The target is a DUF5071 domain-containing protein from Stenotrophomonas.

Target sequence (possibly a single domain of the protein): MADDELRDAIINGIRTLLLSEPECREGMAQWNSDAATIKRLMMLDRGAVGVPHELWHYLDDVDIRVKDRDYAKAQIEHVEDLIRQWTSCNE

Starting nanobody, numbered sequentially along the chain: QVQLQESGGGLVQAGGSLRLSCAASGNPEDLNILGWYRQAPGKEREFVAAITWGGKTNYADSVKGRFTISRDNAKNTVYLQMNSLKPEDTAVYYCASGIGLYWGQGTQVTVSS

Backbone model:
Amino acid sequence: MADDELRDAIINGIRTLLLSEPECREGMAQWNSDAATIKRLMMLDRGAVGVPHELWHYLDDVDIRVKDRDYAKAQIEHVEDLIRQWTSCNE
Amino acid sequence: QVQLQESGGGLVQAGGSLRLSCAASGNPEDLNILGWYRQAPGKEREFVAAITWGGKTNYADSVKGRFTISRDNAKNTVYLQMNSLKPEDTAVYYCASGIGLYWGQGTQVTVSS
């Protein structure tokens, strides 16, 4: 997979997950399964794509976000800003 | 392993509609996110749409409002309803799982003006 294709796949995967955030514990298992798919994409990066470290935290923190809505709001806003910047700057 | 088989491609006039289908099988964890990519001649493959197991959807800007992705979880089948087709939509359309970890062989869509 070319580096540009991999970056776009990761970005679109993150956007898909942002639209499906669980509101409570009942959605977490499916969300984590979807997140594992995106982590496998991110593991394909050998350094050239430059995956922001914050995306790993986002994918790992759903249990915290379900319990702490202020943390969730702040992290989600940060990830949304990050994705916008990553899409713009890598052009 | 994942197996993906596309169908429903063909020749259609601009403004027309087509519905693509993709039968998916394999490890359930690899089928949670299904989607479509496309590749026009001489261009890089591009994202079209994705759908989660729970039905949440994401679309490329170029197809929003014209294409609709859906899935039948009982059949492990994903669909792409393509309306208001344009010549620019001409491409090989690939079913994908895992946001591009696995791909089918593709189905040709040709939109004539």

Every structure and effect described here is a computed prediction, and none rests on binding measurements.

## Step 1: W53F

W53F in CDR2 makes the nanobody a poorer predicted binder than the starting design. The tryptophan rests against target Q30, whereas the phenylalanine variant cannot be placed reliably on the target. Phenylalanine is still aromatic, so the larger surface or the NH of the indole may matter here. The starting design remains the current lead.

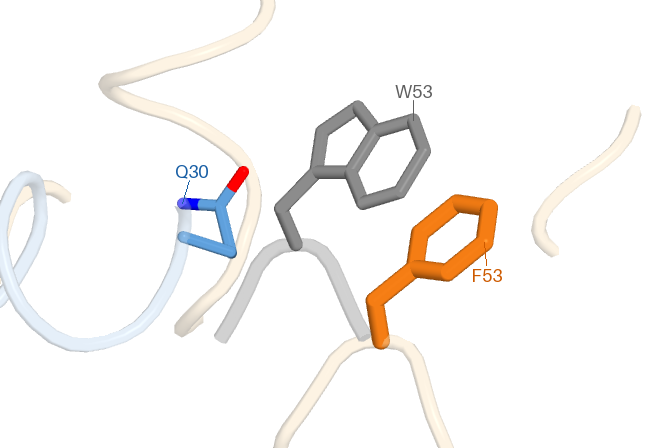
W53F beside target Q30, with the old side chain in gray, the new one in orange and the target in blue. Throughout, dashed lines are the polar contacts of just the one model drawn; the description keeps to bonds found in a majority of the models.

## Step 2: N58R

With N58R, also in CDR2, the design is a poorer predicted binder, and the mutation is dropped. The asparagine lies against target T16 and hydrogen-bonds both to it and to the backbone of target N12. With arginine, the binding mode becomes uncertain. A long, charged side chain probably cannot reproduce the close-range bonds of a short amide.

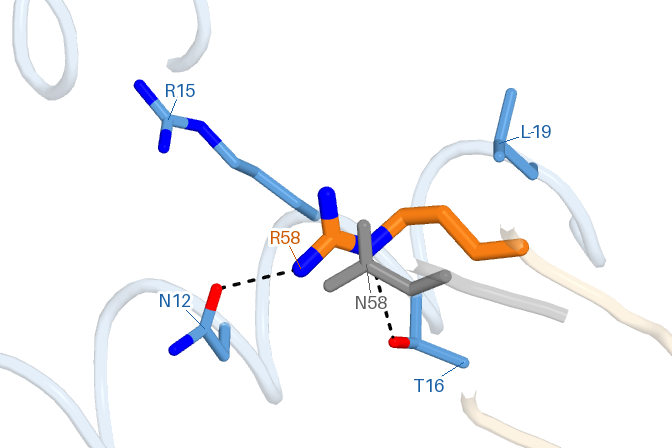
N58R with target N12, R15, T16 and L19.

## Step 3: N32M

The CDR1 mutation N32M gives a poorer predicted binder and is not kept. N32 hydrogen-bonds to Q30 and S33 on a helical stretch of the target. The methionine variant has no dependable pose, so its contacts cannot be read. A plausible cause is that a hydrophobic side chain is a poor substitute for an amide next to these polar partners.

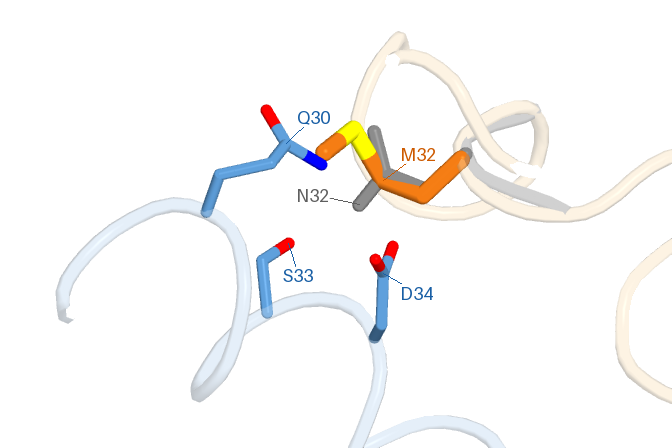
N32M, laid onto the earlier design's pose, with target Q30, S33 and D34.

## Step 4: T57A

T57A in CDR2 yields a better predicted binder and becomes the current lead. Threonine and alanine both just graze target L19, so the contacts do not explain the gain. Removing a β-branched side chain might help the loop settle between its contact residues K56 and N58, but that is a guess.

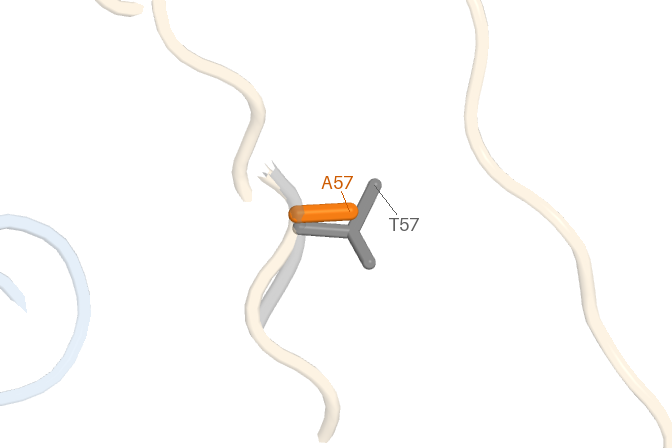
T57A, with no target residue close enough to be drawn.

## Step 5: T52G

Adding T52G in CDR2 produces a much poorer predicted binder, so the threonine stays. It makes only glancing contact with target T16, S20 and D34, yet the glycine variant has no trustworthy placement. Glycine removes the side chain and loosens the backbone, which may unsettle the neighboring W53. Light contact with the target does not make a residue dispensable.

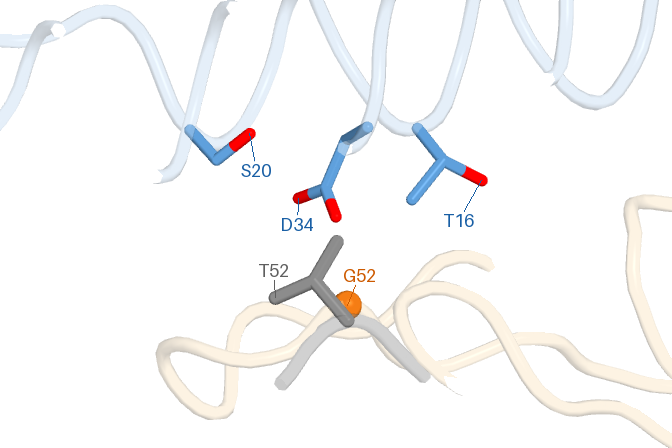
T52G with target T16, S20 and D34.

## Step 6: I99F

I99F in CDR3 is a much better predicted binder than the current lead. The isoleucine sits against target A9, G13 and L41. Phenylalanine keeps those contacts and also reaches target N12, T16 and I38, while binder N32 now bonds to target Q30 in place of S33.

The small side chain of A9 and the absence of one at G13 likely leave a hollow on the helix surface, with I38 and L41 providing a hydrophobic wall. A broad, flat ring appears to fill that space more completely than isoleucine does. The current lead now carries T57A + I99F.

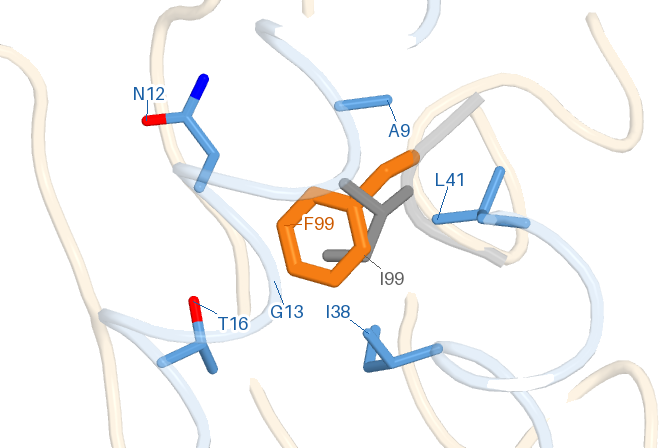
I99F with target A9, N12, G13, T16, I38 and L41.

## Step 7: N58D

N58D leaves the nanobody a poorer predicted binder and is discarded. In the current lead, this CDR2 asparagine hydrogen-bonds to target T16 and nestles against T16 and L19. Aspartate retains only the L19 contact, and a regained bond from binder N32 to target S33 does not make up for it.

Aspartate is nearly the same shape as asparagine, but it is charged and its side chain cannot donate a hydrogen bond. Taken with N58R, this suggests that the site prefers a compact, neutral amide.

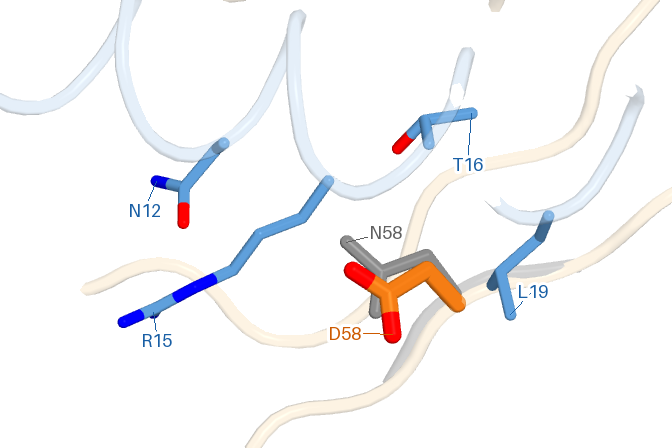
N58D with target N12, R15, T16 and L19.

## Step 8: N32I

The N32I variant is a far poorer predicted binder, and the current lead stands. The hydrogen bond from CDR1 to target Q30 disappears, and isoleucine leans on target S33 and D34 instead. Binder I33 also gains contact with target T37, and binder T52 with D34.

That extra contact does not rescue the design. Covering a hydroxyl and a carboxylate with hydrocarbon probably costs them water without supplying new bonding partners, in keeping with the methionine result.

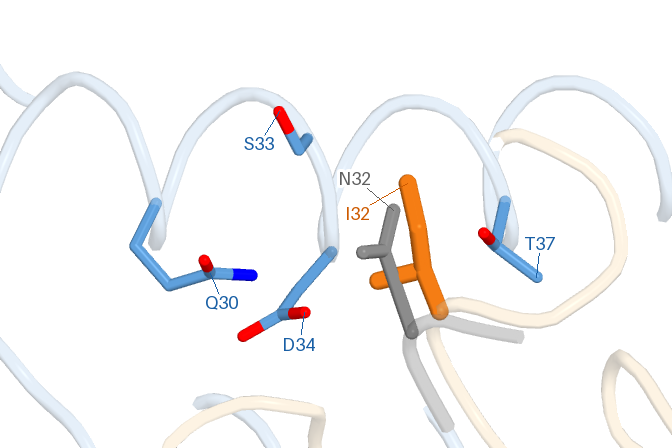
N32I with target Q30, S33, D34 and T37.

## Step 9: G98T

G98T in CDR3 results in a poorer predicted binder and is set aside. The glycine only brushes target T37 and L41, while threonine presses against both. Meanwhile, binder L101 loses its contacts with target R40 and L41, and binder N32 loses its bond to Q30. The added side chain seems to make room for itself at the expense of existing interactions.

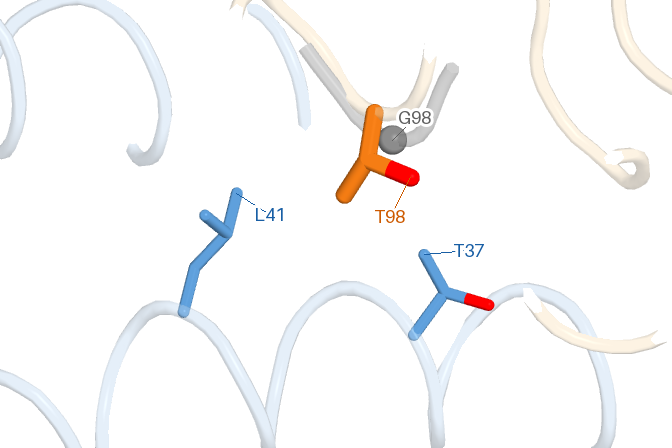
G98T with target T37 and L41.

## Step 10: E29S

With E29S in CDR1, the design is about as good a predicted binder as the current lead, which stays unchanged. The glutamate skims target T37 and R40, and serine skims only T37. The bond from binder N32 to target Q30 also drops out, at no evident cost.

An acid near an arginine can look important, but E29 forms no salt bridge here. That role belongs to its neighbor, binder D30.

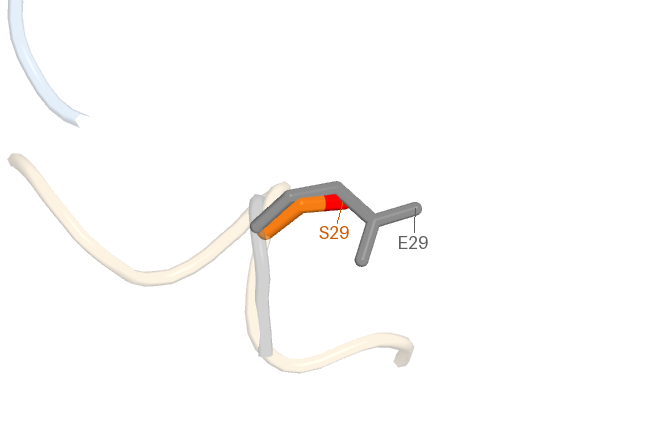
E29S, with no target residue near enough to be shown.

## Step 11: A50G

A much poorer predicted binder comes from A50G in CDR2, so alanine is retained. Its methyl group makes only marginal contact with target T16, and glycine has no consistent contact at all. The losses extend further: binder N58 no longer rests on target L19, and binder F99 comes away from target L41. The methyl may support the surrounding binding surface, or glycine may make the strand too flexible.

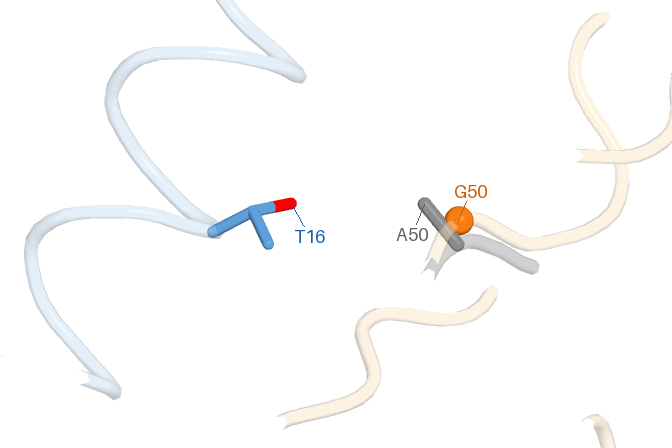
A50G with target T16.

## Step 12: G100F

G100F in CDR3 makes a far poorer predicted binder and is not carried forward. Glycine scarcely reaches target M1, in the loop at the start of the chain. Phenylalanine lies against M1 and the helical residues E5 and A9, and binder N32 regains its bond to target S33.

These gains do not account for the outcome. The loop may need a backbone shape that glycine adopts easily, or the ring may sit badly beside the charged E5.

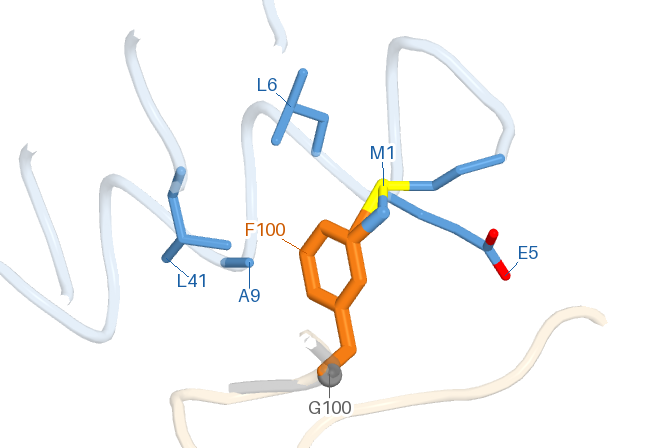
G100F with target M1, E5, L6, A9 and L41.

## Step 13: G98R

The design with G98R is a poorer predicted binder, so glycine stays. Where G98 lightly meets target T37 and L41, arginine reaches over to hydrogen-bond with target S33 and form a salt bridge with D34, and the binder's pose shifts.

In the new pose, the backbone of binder E29 bonds to target Q30, and binder N32 trades its Q30 hydrogen bond for one to D34 while still touching Q30. However, the salt bridge from binder D30 to target R40 is lost, as is the contact of binder W53 with Q30. As with threonine, a side chain at position 98 appears to disrupt more than it adds.

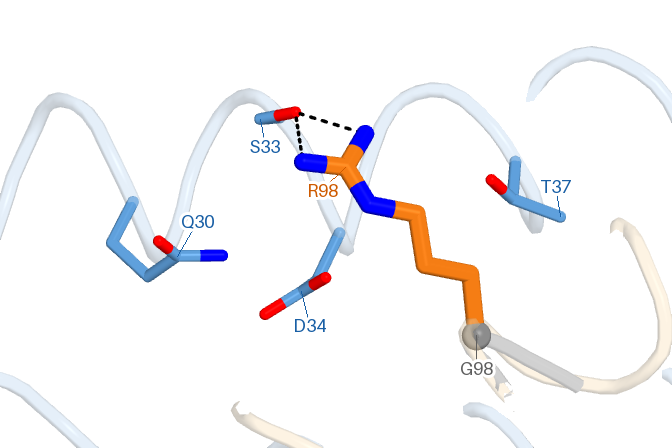
G98R, with the old binder laid onto the new pose, beside target Q30, S33, D34 and T37.

## Step 14: F99L

F99L gives a poorer predicted binder, and the current lead keeps its phenylalanine. Leucine still touches target A9, G13 and L41 but falls short of N12, T16 and I38, much as the original isoleucine does. A new contact between binder I33 and target T37 does not compensate. Hydrophobic character alone seems insufficient without the reach of the ring.

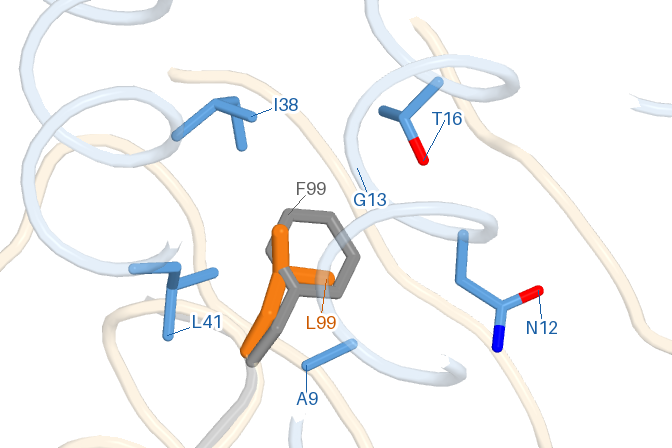
F99L with target A9, N12, G13, T16, I38 and L41.

## Step 15: I33F

I33F in CDR1 is neither a better nor a poorer predicted binder to any clear degree, and it is not adopted. Isoleucine rests on target D34, while phenylalanine spreads across target T16, L17, D34, T37 and I38.

Elsewhere, binder K56 loses contact with target S20, binder N58 loses L19, and binder N32 switches its hydrogen bond from Q30 to D34. The ring is accommodated, but what it gains may be cancelled by the loosening along CDR2.

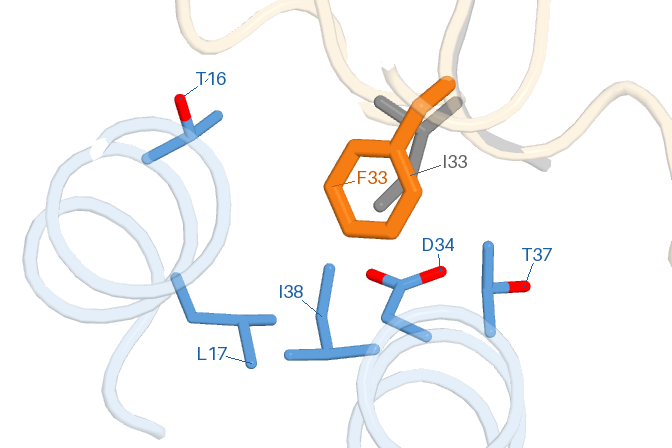
I33F with target T16, L17, D34, T37 and I38.

## Step 16: F99V

With F99V, the nanobody is a much poorer predicted binder, and the mutation is rejected. Valine touches target A9, G13, I38 and L41 but gives up N12 and T16. Binder N58 also loses target L19, while binder N32 picks up a bond to S33. Valine contacts I38 where leucine does not, yet suffers more, so the volume filled probably matters more than the list of residues touched.

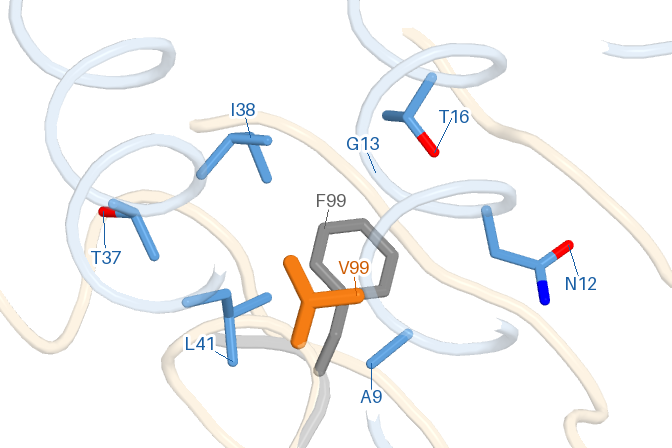
F99V with target A9, N12, G13, T16, T37, I38 and L41.

## Step 17: N32D

N32D is an essentially equivalent predicted binder, so the current lead is unchanged. Aspartate keeps the hydrogen bond to target Q30 and adds one to S33, but it also brings a negative charge close to target D34. The bond and the repulsion may roughly balance. Alongside methionine and isoleucine, this points to a need for a short polar side chain at position 32.

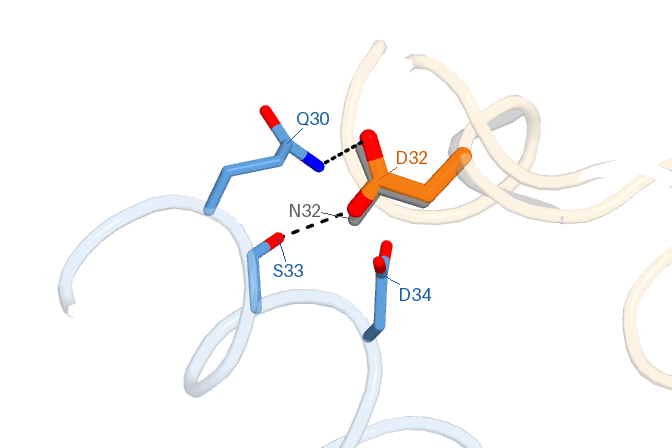
N32D with target Q30, S33 and D34.

## Step 18: F99S

F99S turns the current lead into a far poorer predicted binder and is dropped. The ring's broad contact gives way to hydrogen bonds from serine to the backbone of target A9 and G13. CDR1 adjusts too: the E29 backbone bonds to target T37, I33 meets target I38, and N32 switches from Q30 to S33. Helix backbone groups are largely satisfied already, so bonding to them probably earns little against the hydrophobic burial lost.

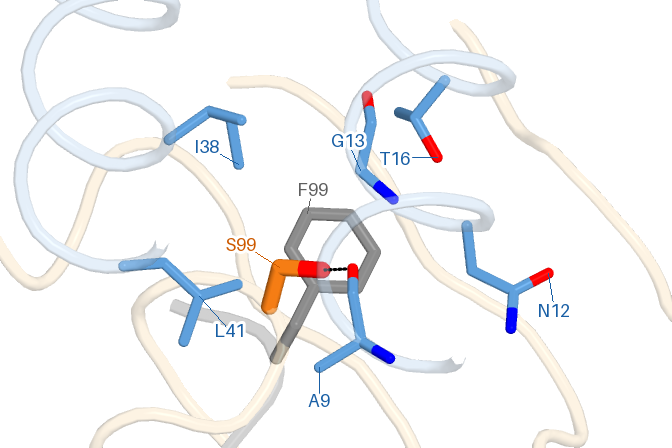
F99S with target A9, N12, G13, T16, I38 and L41.

## Step 19: F99N

F99N is a much poorer predicted binder and is not kept. Asparagine hydrogen-bonds to the backbone of target A9 and touches I38, but loses the ring's other contacts. In addition, binder framework residue E44 ends up near the like-charged target D4. As with serine, a small polar group seems a poor match for a site that favors nonpolar bulk.

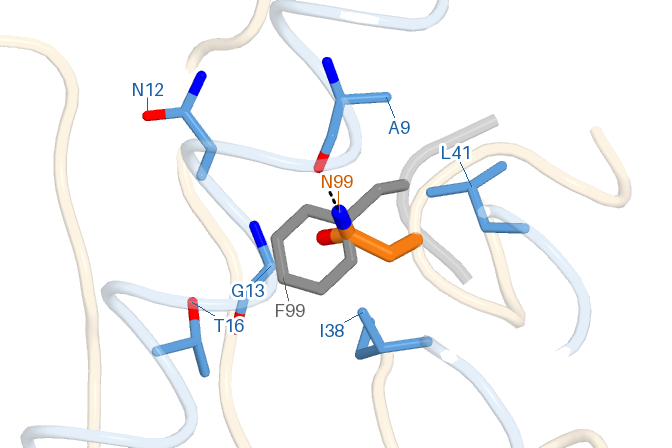
F99N with target A9, N12, G13, T16, I38 and L41.

## What the predictions favor

The best design overall is T57A + I99F, a much better predicted binder than the starting nanobody, with a confidently modelled interface.

Final sequence: QVQLQESGGGLVQAGGSLRLSCAASGNPEDLNILGWYRQAPGKEREFVAAITWGGKANYADSVKGRFTISRDNAKNTVYLQMNSLKPEDTAVYYCASGFGLYWGQGTQVTVSS

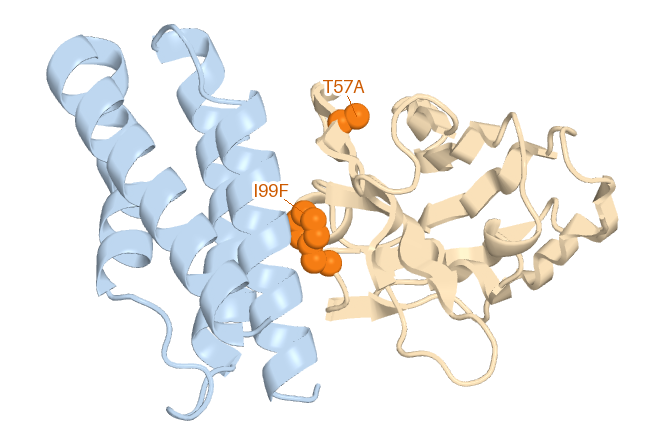
The final complex, with the target in pale blue, the binder in pale orange and the side chains changed from the start as orange spheres.

Above all, the predictions favor an aromatic ring at binder position 99, filling the site formed by target A9, N12, G13, T16, I38 and L41. Aliphatic residues do less well there, especially the small valine, and serine and asparagine do badly.

Around that anchor, they favor a neutral amide at binder position 58 for target T16 and L19, and both tryptophan at 53 and asparagine or aspartate at 32 for target Q30. Alanine is preferred to threonine at 57, for reasons that remain unclear. The modelled interface also includes salt bridges from binder D30 to target R40 and from framework R45 to target E5. Binder F47 rests on target N12, K56 on S20, and L101 on R40 and L41. None of these five binder residues is mutated here, so their individual worth is untested.

Binder positions 29 and 33 tolerate the substitutions tried. The changes to avoid are hydrophobic residues at 32, charge at 58, glycine in place of A50 or T52, and added bulk at G98 or G100. Extra contacts tend to help little against this target when they displace the ones already in place.